Q: The target is a Eubacteriales protein annotated as a glycosyltransferase involved in cell wall biogenesis: MAKISIIIPVYNVEKYLQQCIDSLLSQTLSDIEIICIDDASQDASGKILNDYAARDDRMKVIHADENMGTLRARIKGITDAAGQYVMFVDSDDYLEVSACEELLKLLTEHPVDVLHFGTVLHANENVSDDLKNWVTNFLTPYEGELEGNLIEKCFVDEKFDFNITNKIWRREVCEEAFANVEQIRLVASEDRYIFSFSCTMQKIIMA

The starting minibinder is: QPDRFTPAQRERLRRLVSQGPRKFDLDREALFRWIFNNFGEDEDDDDDPNLQSLLRAMTPEEREAYLRYRDEMRRRR

The two are predicted to dock like this:
């Protein structure tokens, strides 16, 4: 039984996909499931995913008939997730080899609903230093534990970012947040709504 | 004393924050996709203060290139 479900929206990312999937299949934690949503890719992405799934039964691939966008691809992935925890990995990202094991160990020792973890950026010369620094700062977790009015802490106090791909979630929290997306519209983006709804229900641990 | 961390747990947390389990290679296409996914899919986000701060951190060339990328991705959807 999987401990962590990793949900990956995929759309026209043949250039990046191998590095992403290799990092997930090489995790020191073996009790993972990898749910890839091919959002009607037109490049080799779909074939790449099928080749990986043929070699490792922890991978599940869903091919959509038409492009539905990142949010709906993530919702589709959550529908199929069965892990105790859920995380979202974009297809042009990758994980450190011990990432899942270390995250699970901490969550087992100190359970929280959402854990915000760090991101290391590797930038090439086509990205300016100021832009790289901005993204690095935006993604840096708050050190410590937060609870209570997390919406205010995120959006007013700017204590942490609303990005989905630098967090790991208790599955039922994630399912509940995404189940209400179509019924509740905020003025902010759907990603910010989903995170905001989750924040009303959880503690967030940041070292 | 709930929620107290042991020294080993605190060191693990510090490592998870500072050394980052997630790696993000920033070629321009990957970065623009990340920006679009966080700020670009919904036109209601165009006035977001974080997006405005991000656009100011870009060079003029980067900004123009991103806005073209965003407009193209919105047309495909």

Where does it sit?

A: Its first helix lies against target Glu102 and Leu106, its short strand pairs with target Val120 and Tyr94, and its later helices cover target Leu131, Trp134 and Phe138. All structures and binding effects here are computed rather than measured. Each design is built on the best so far, called the reference, and compared with it.

Q: What do binder mutations E29M, L54V and R77S do? Glu29 hydrogen-bonds to target Tyr16, Leu54 rests on target Leu131 and Trp134, and Arg77 grazes target Thr70.

A: They are predicted to weaken binding. The hydrogen bond goes, the shorter Val54 reaches only Trp134, and Ser77 has no lasting contact. Any of these losses could contribute.

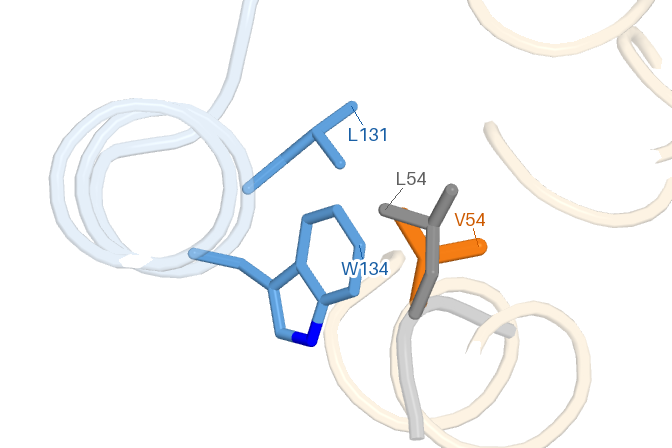
L54V beside target Leu131 and Trp134, with the old side chain gray, the new one orange and target residues blue. In every panel, a dashed line is a polar contact in that particular model; the discussion ignores those that don't recur across predictions.

Q: And R12Q with K23I? Arg12 forms a salt bridge with target Glu102, as Lys23 does with target Glu96.

A: The design ranks level with the reference. Gln12 bonds to Glu102's backbone, while Ile23 keeps the backbone bond to target Tyr94 and most of the packing. Neither salt bridge appears essential.

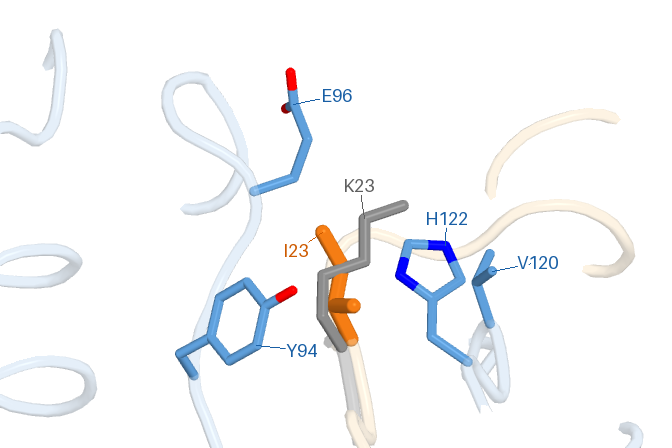
K23I among target Tyr94, Glu96, Val120 and His122.

Q: What about P21M and D45E? Pro21 sits against target Ala99, Phe117 and Gly118, and Asp45 bonds to target Ser189's backbone.

A: Predicted binding hardly changes. Met21 reaches target Glu102 and Glu45 pairs with target Arg192, but binder Asp25 and Glu29 lose hydrogen bonds, perhaps offsetting this.

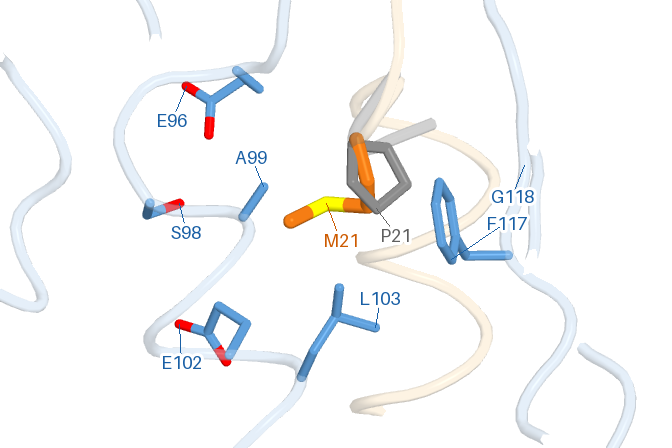
P21M near target Ala99, Glu102 and Phe117.

Q: How do Q9E, K23Y and W34F fare? Gln9 brushes target Glu109, Lys23 pairs with target Glu96, and Trp34 lies on target Val135, Phe138 and Leu139.

A: They are computed to be roughly neutral. Glu9 faces a like charge and Tyr23 lacks the salt bridge, but both new rings keep their predecessors' packing partners, which may suffice.

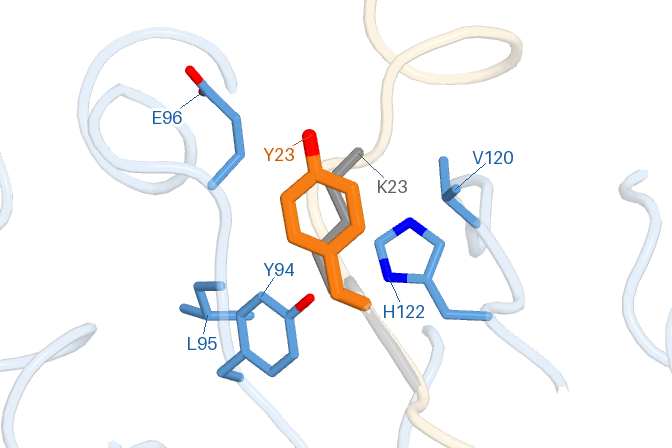
K23Y beside target Tyr94, Glu96 and His122.

Q: What of P21D, D25S and D48E? Pro21 touches target Ala99 and Phe117, Asp25 bonds to target His122, and Asp48 pairs with target Arg192.

A: This design scores below the reference. Glu48 keeps its salt bridge, Ser25 loses the hydrogen bond, and Asp21 adds a backbone bond to target Gly118 but sits near target Glu102. Repulsion between those two acids is a plausible cause.

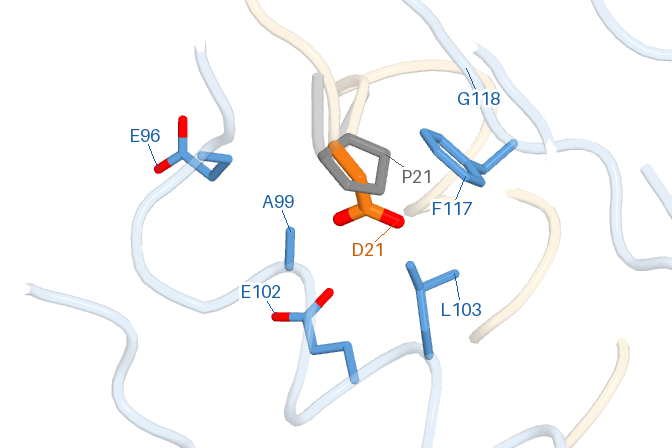
P21D near target Ala99, Glu102 and Gly118.

Q: And A57N alone, where Ala57 touches target Trp134?

A: It ranks about the same. Asn57 keeps that contact and adds a backbone bond to target Leu131, with no evident benefit.

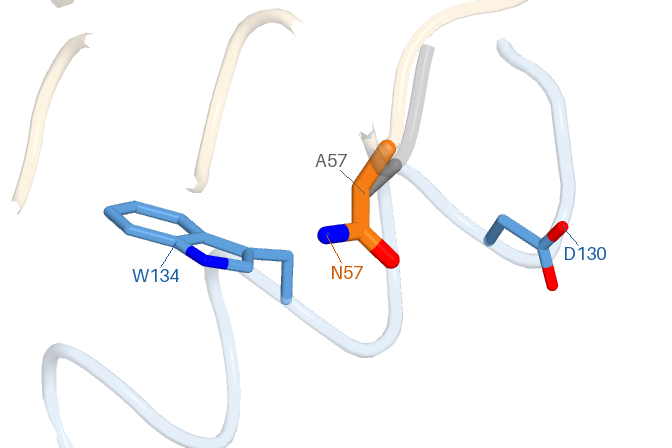
A57N beside target Asp130 and Trp134.

Q: What does D25S do by itself? Asp25 contacts target Tyr94 and His122.

A: Predicted binding is essentially unchanged, although Ser25 only skims the target. That points toward P21D, D48E or the combination for the earlier decline. The starting design remains the reference.

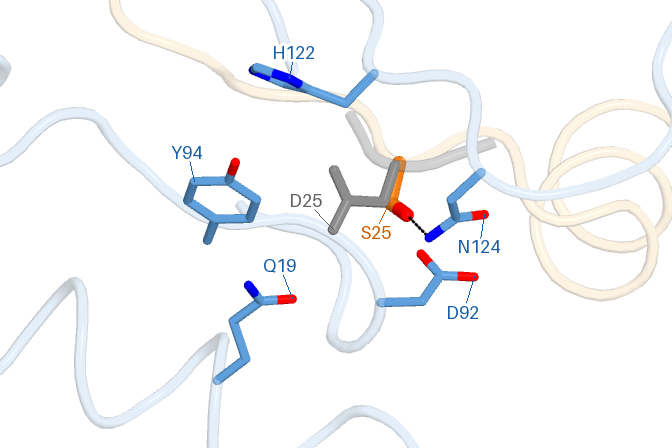
D25S near target Tyr94, His122 and Asn124.

Q: How about P21V, R22L and D48N? Pro21 meets target Phe117. Arg22 pairs with target Asp93 and bonds to target Asn163 and Thr165, while Asp48 pairs with target Arg192.

A: Together they are predicted to improve binding, and all three enter the reference. Val21 adds a backbone bond to target Gly118, Leu22 touches target Val89 and keeps the strand pairing, and Asn48 loses steady contact. Unlike proline, valine has a backbone NH to donate, and it lacks aspartate's charge. That may help, though no mutation is isolated.

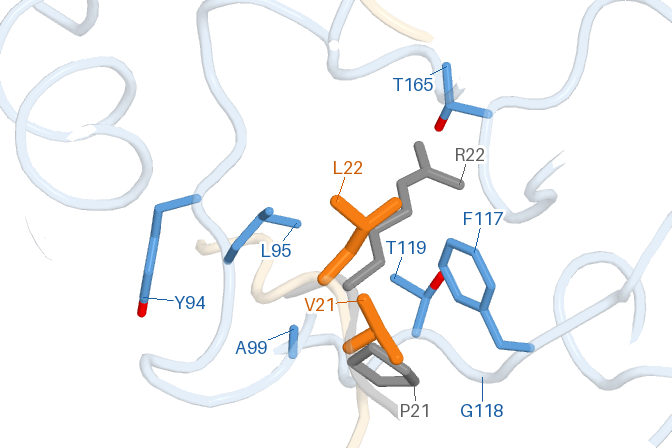
R22L and P21V near target Leu95, Phe117, Gly118 and Thr165.

Q: What follows from E29V and D44F? Glu29 now only grazes target Tyr16, and Asp44 grazes target Ser189.

A: The pair is computed to be unfavorable. Val29 stays marginal and Phe44 leans on target Arg192, while binder Asp45 loses a salt bridge to target Arg185 and binder Asn50 leaves target Phe138. The ring may disturb its acidic loop.

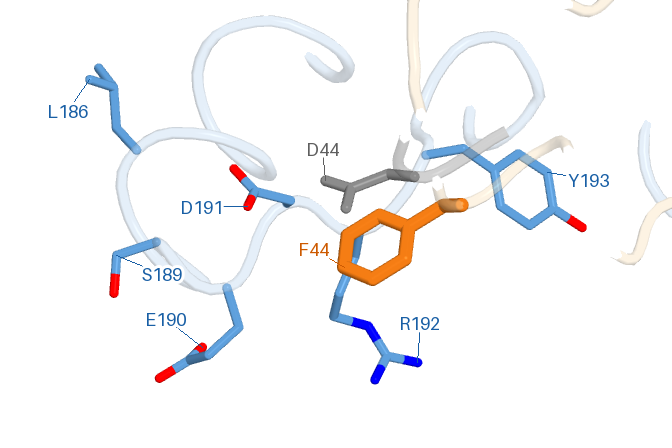
D44F near target Ser189 and Arg192.

Q: And D3V, G20N and E41A? Asp3 pairs with target Lys203, Gly20 lightly touches target Gly118, and Glu41 hydrogen-bonds to target Thr70.

A: They are predicted to impair binding severely, and the binder shifts position. Val3 and Ala41 lose those polar contacts, while Asn20 presses against target Ala99 and Glu102. Lost anchors, crowding where glycine left room, or both could be responsible.

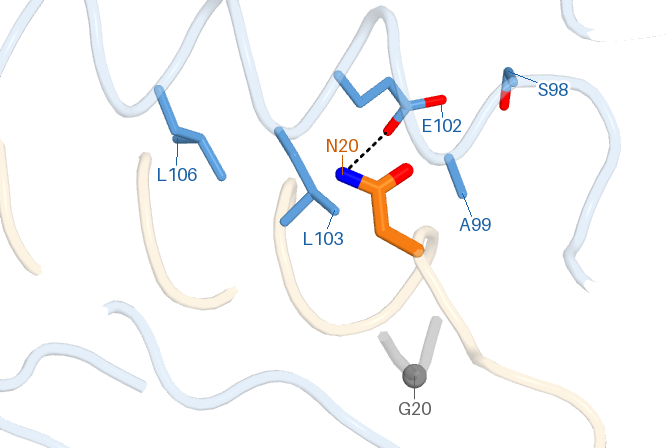
G20N near target Ala99 and Glu102, with the old binder laid onto the new pose.

Q: What about R4A, R12G and L13I? Arg4 skims target His110, Arg12 lies along target Lys105 and Leu106, and Leu13 touches target Leu106 and Ala207.

A: The design ranks worse. Ala4 remains peripheral, Gly12 loses contact, and Ile13 keeps only Leu106. Thinner packing is a likely reason, and glycine may also loosen the helix.

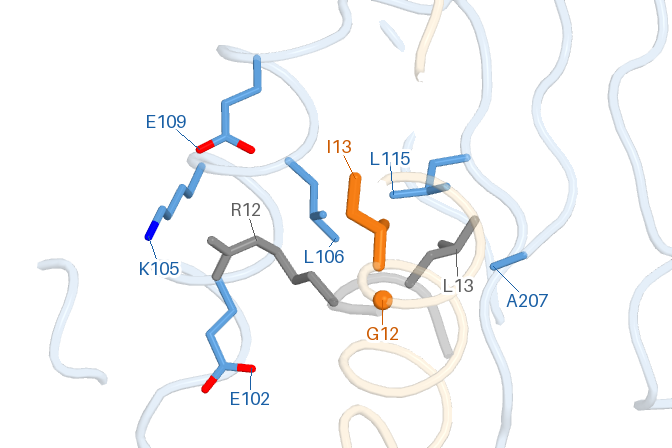
L13I and R12G near target Lys105, Leu106 and Ala207.

Q: What does F24M do? Phe24 touches target Leu121 and makes backbone bonds to target Val120 and His122.

A: It is predicted to strengthen binding and joins the reference. Met24 keeps those contacts and also reaches target Asp93, Thr119 and Leu139. Its flexible chain probably fits this space better than a rigid ring.

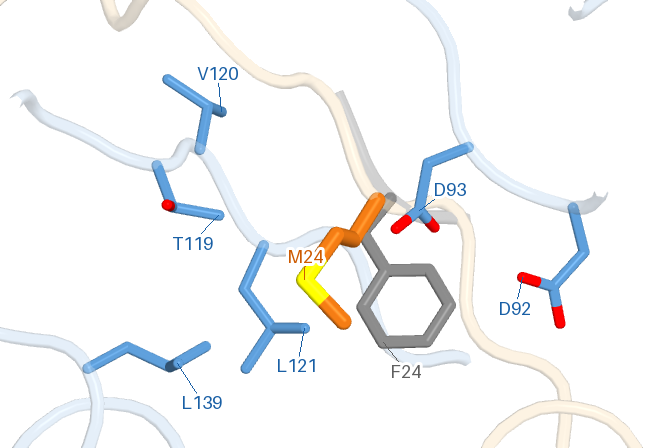
F24M among target Asp93, Thr119, Leu121 and Leu139.

Q: And K23H with L54V? Lys23 still pairs with target Glu96, and Leu54 touches target Leu131 and Trp134.

A: This design scores above the reference and replaces it. His23 hydrogen-bonds to target Tyr94, Glu96 and His122, while Val54 again keeps only Trp134. Histidine's ring can both donate and accept hydrogen bonds, making it the likelier contributor, though neither mutation appears alone.

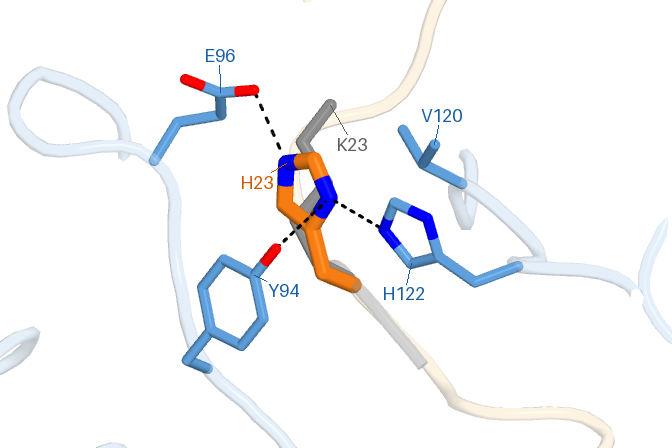
K23H among target Tyr94, Glu96, Val120 and His122.

Q: How do R15H, G20A and R33Y fare? Arg15 pairs with target Glu102, Gly20 skims target Gly118, and Arg33 pairs with target Asp92.

A: They rank far worse, and the binder moves. His15 and Tyr33 lose steady contact, while Ala20 meets target Ala99 and Leu103. Both designs replacing Gly20 shift, suggesting little room there, but the lost salt bridges may matter too.

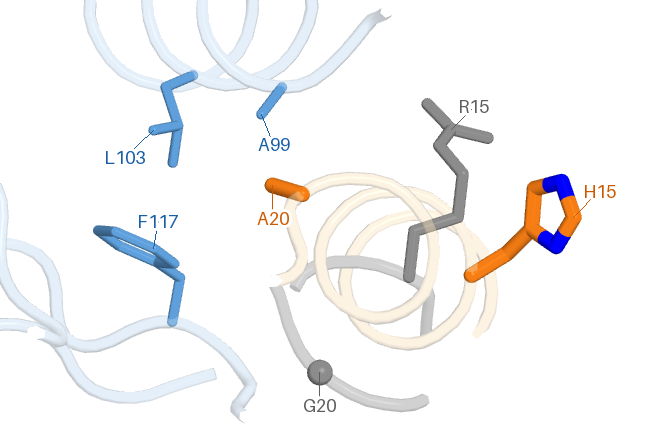
G20A and R15H with target Ala99, Leu103 and Phe117, the old binder laid onto the new pose.

Q: What of R12N, L31M and E62W? Arg12 now pairs with target Glu102 and Glu109, Leu31 touches target Val127, Leu131 and Val135, and Glu62 bonds to target Ser128.

A: The set is computed to be unfavorable. Asn12 loses the salt bridges, Met31 leaves Val127, and Trp62 trades hydrogen bonds for packing on target Asn126, Val127 and Leu131. That packing apparently cannot repay the losses.

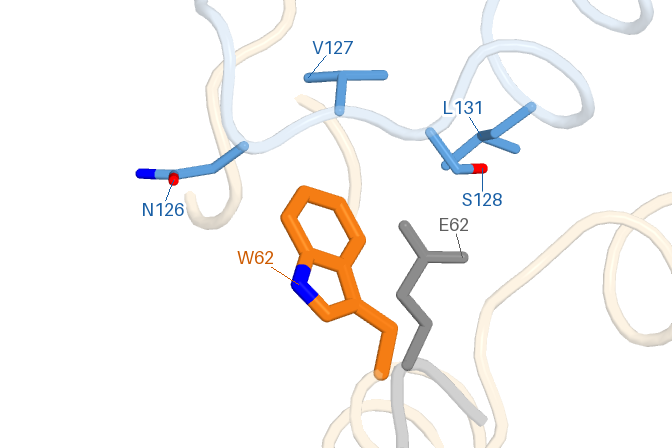
E62W near target Asn126, Val127, Ser128 and Leu131.

Q: Which design is best overall?

A: The one carrying P21V, R22L, K23H, F24M, D48N and L54V. It ranks far better than the start, with a confidently predicted interface: QPDRFTPAQRERLRRLVSQGVLHMDLDREALFRWIFNNFGEDEDDDDNPNLQSVLRAMTPEEREAYLRYRDEMRRRR

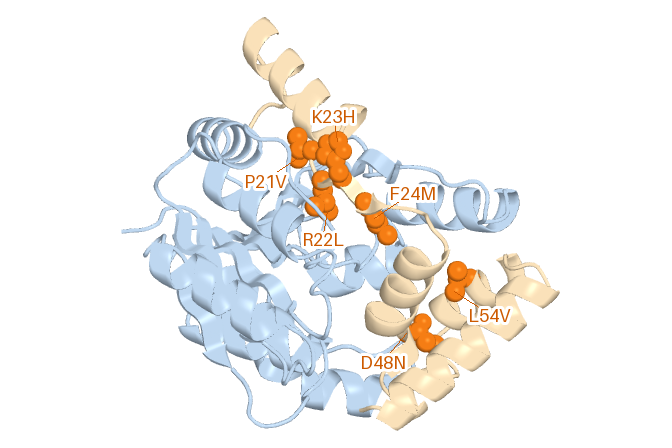
The final complex, with the target pale blue, the binder pale orange and side chains that differ from the start as orange spheres.

Q: What does this target want from a binder?

A: The predictions favor backbone pairing along binder positions 21 to 24, with uncharged valine at 21, leucine at 22, hydrogen-bonding histidine at 23 and flexible methionine at 24. Only methionine's benefit is isolated. On either side, hydrophobic binder residues cover the target: Leu13 and Leu16 meet target Leu106, while Leu31, Trp34 and Phe39 meet the target helix spanning Leu131 to Leu139.

They also favor keeping binder Gly20, a long polar side chain at 12, and the polar contacts of binder Arg15, Arg33 and Glu41, though this evidence comes from combined mutations. They disfavor an acid at 21 near target Glu102, and bulky rings that add packing at the expense of hydrogen bonds or salt bridges.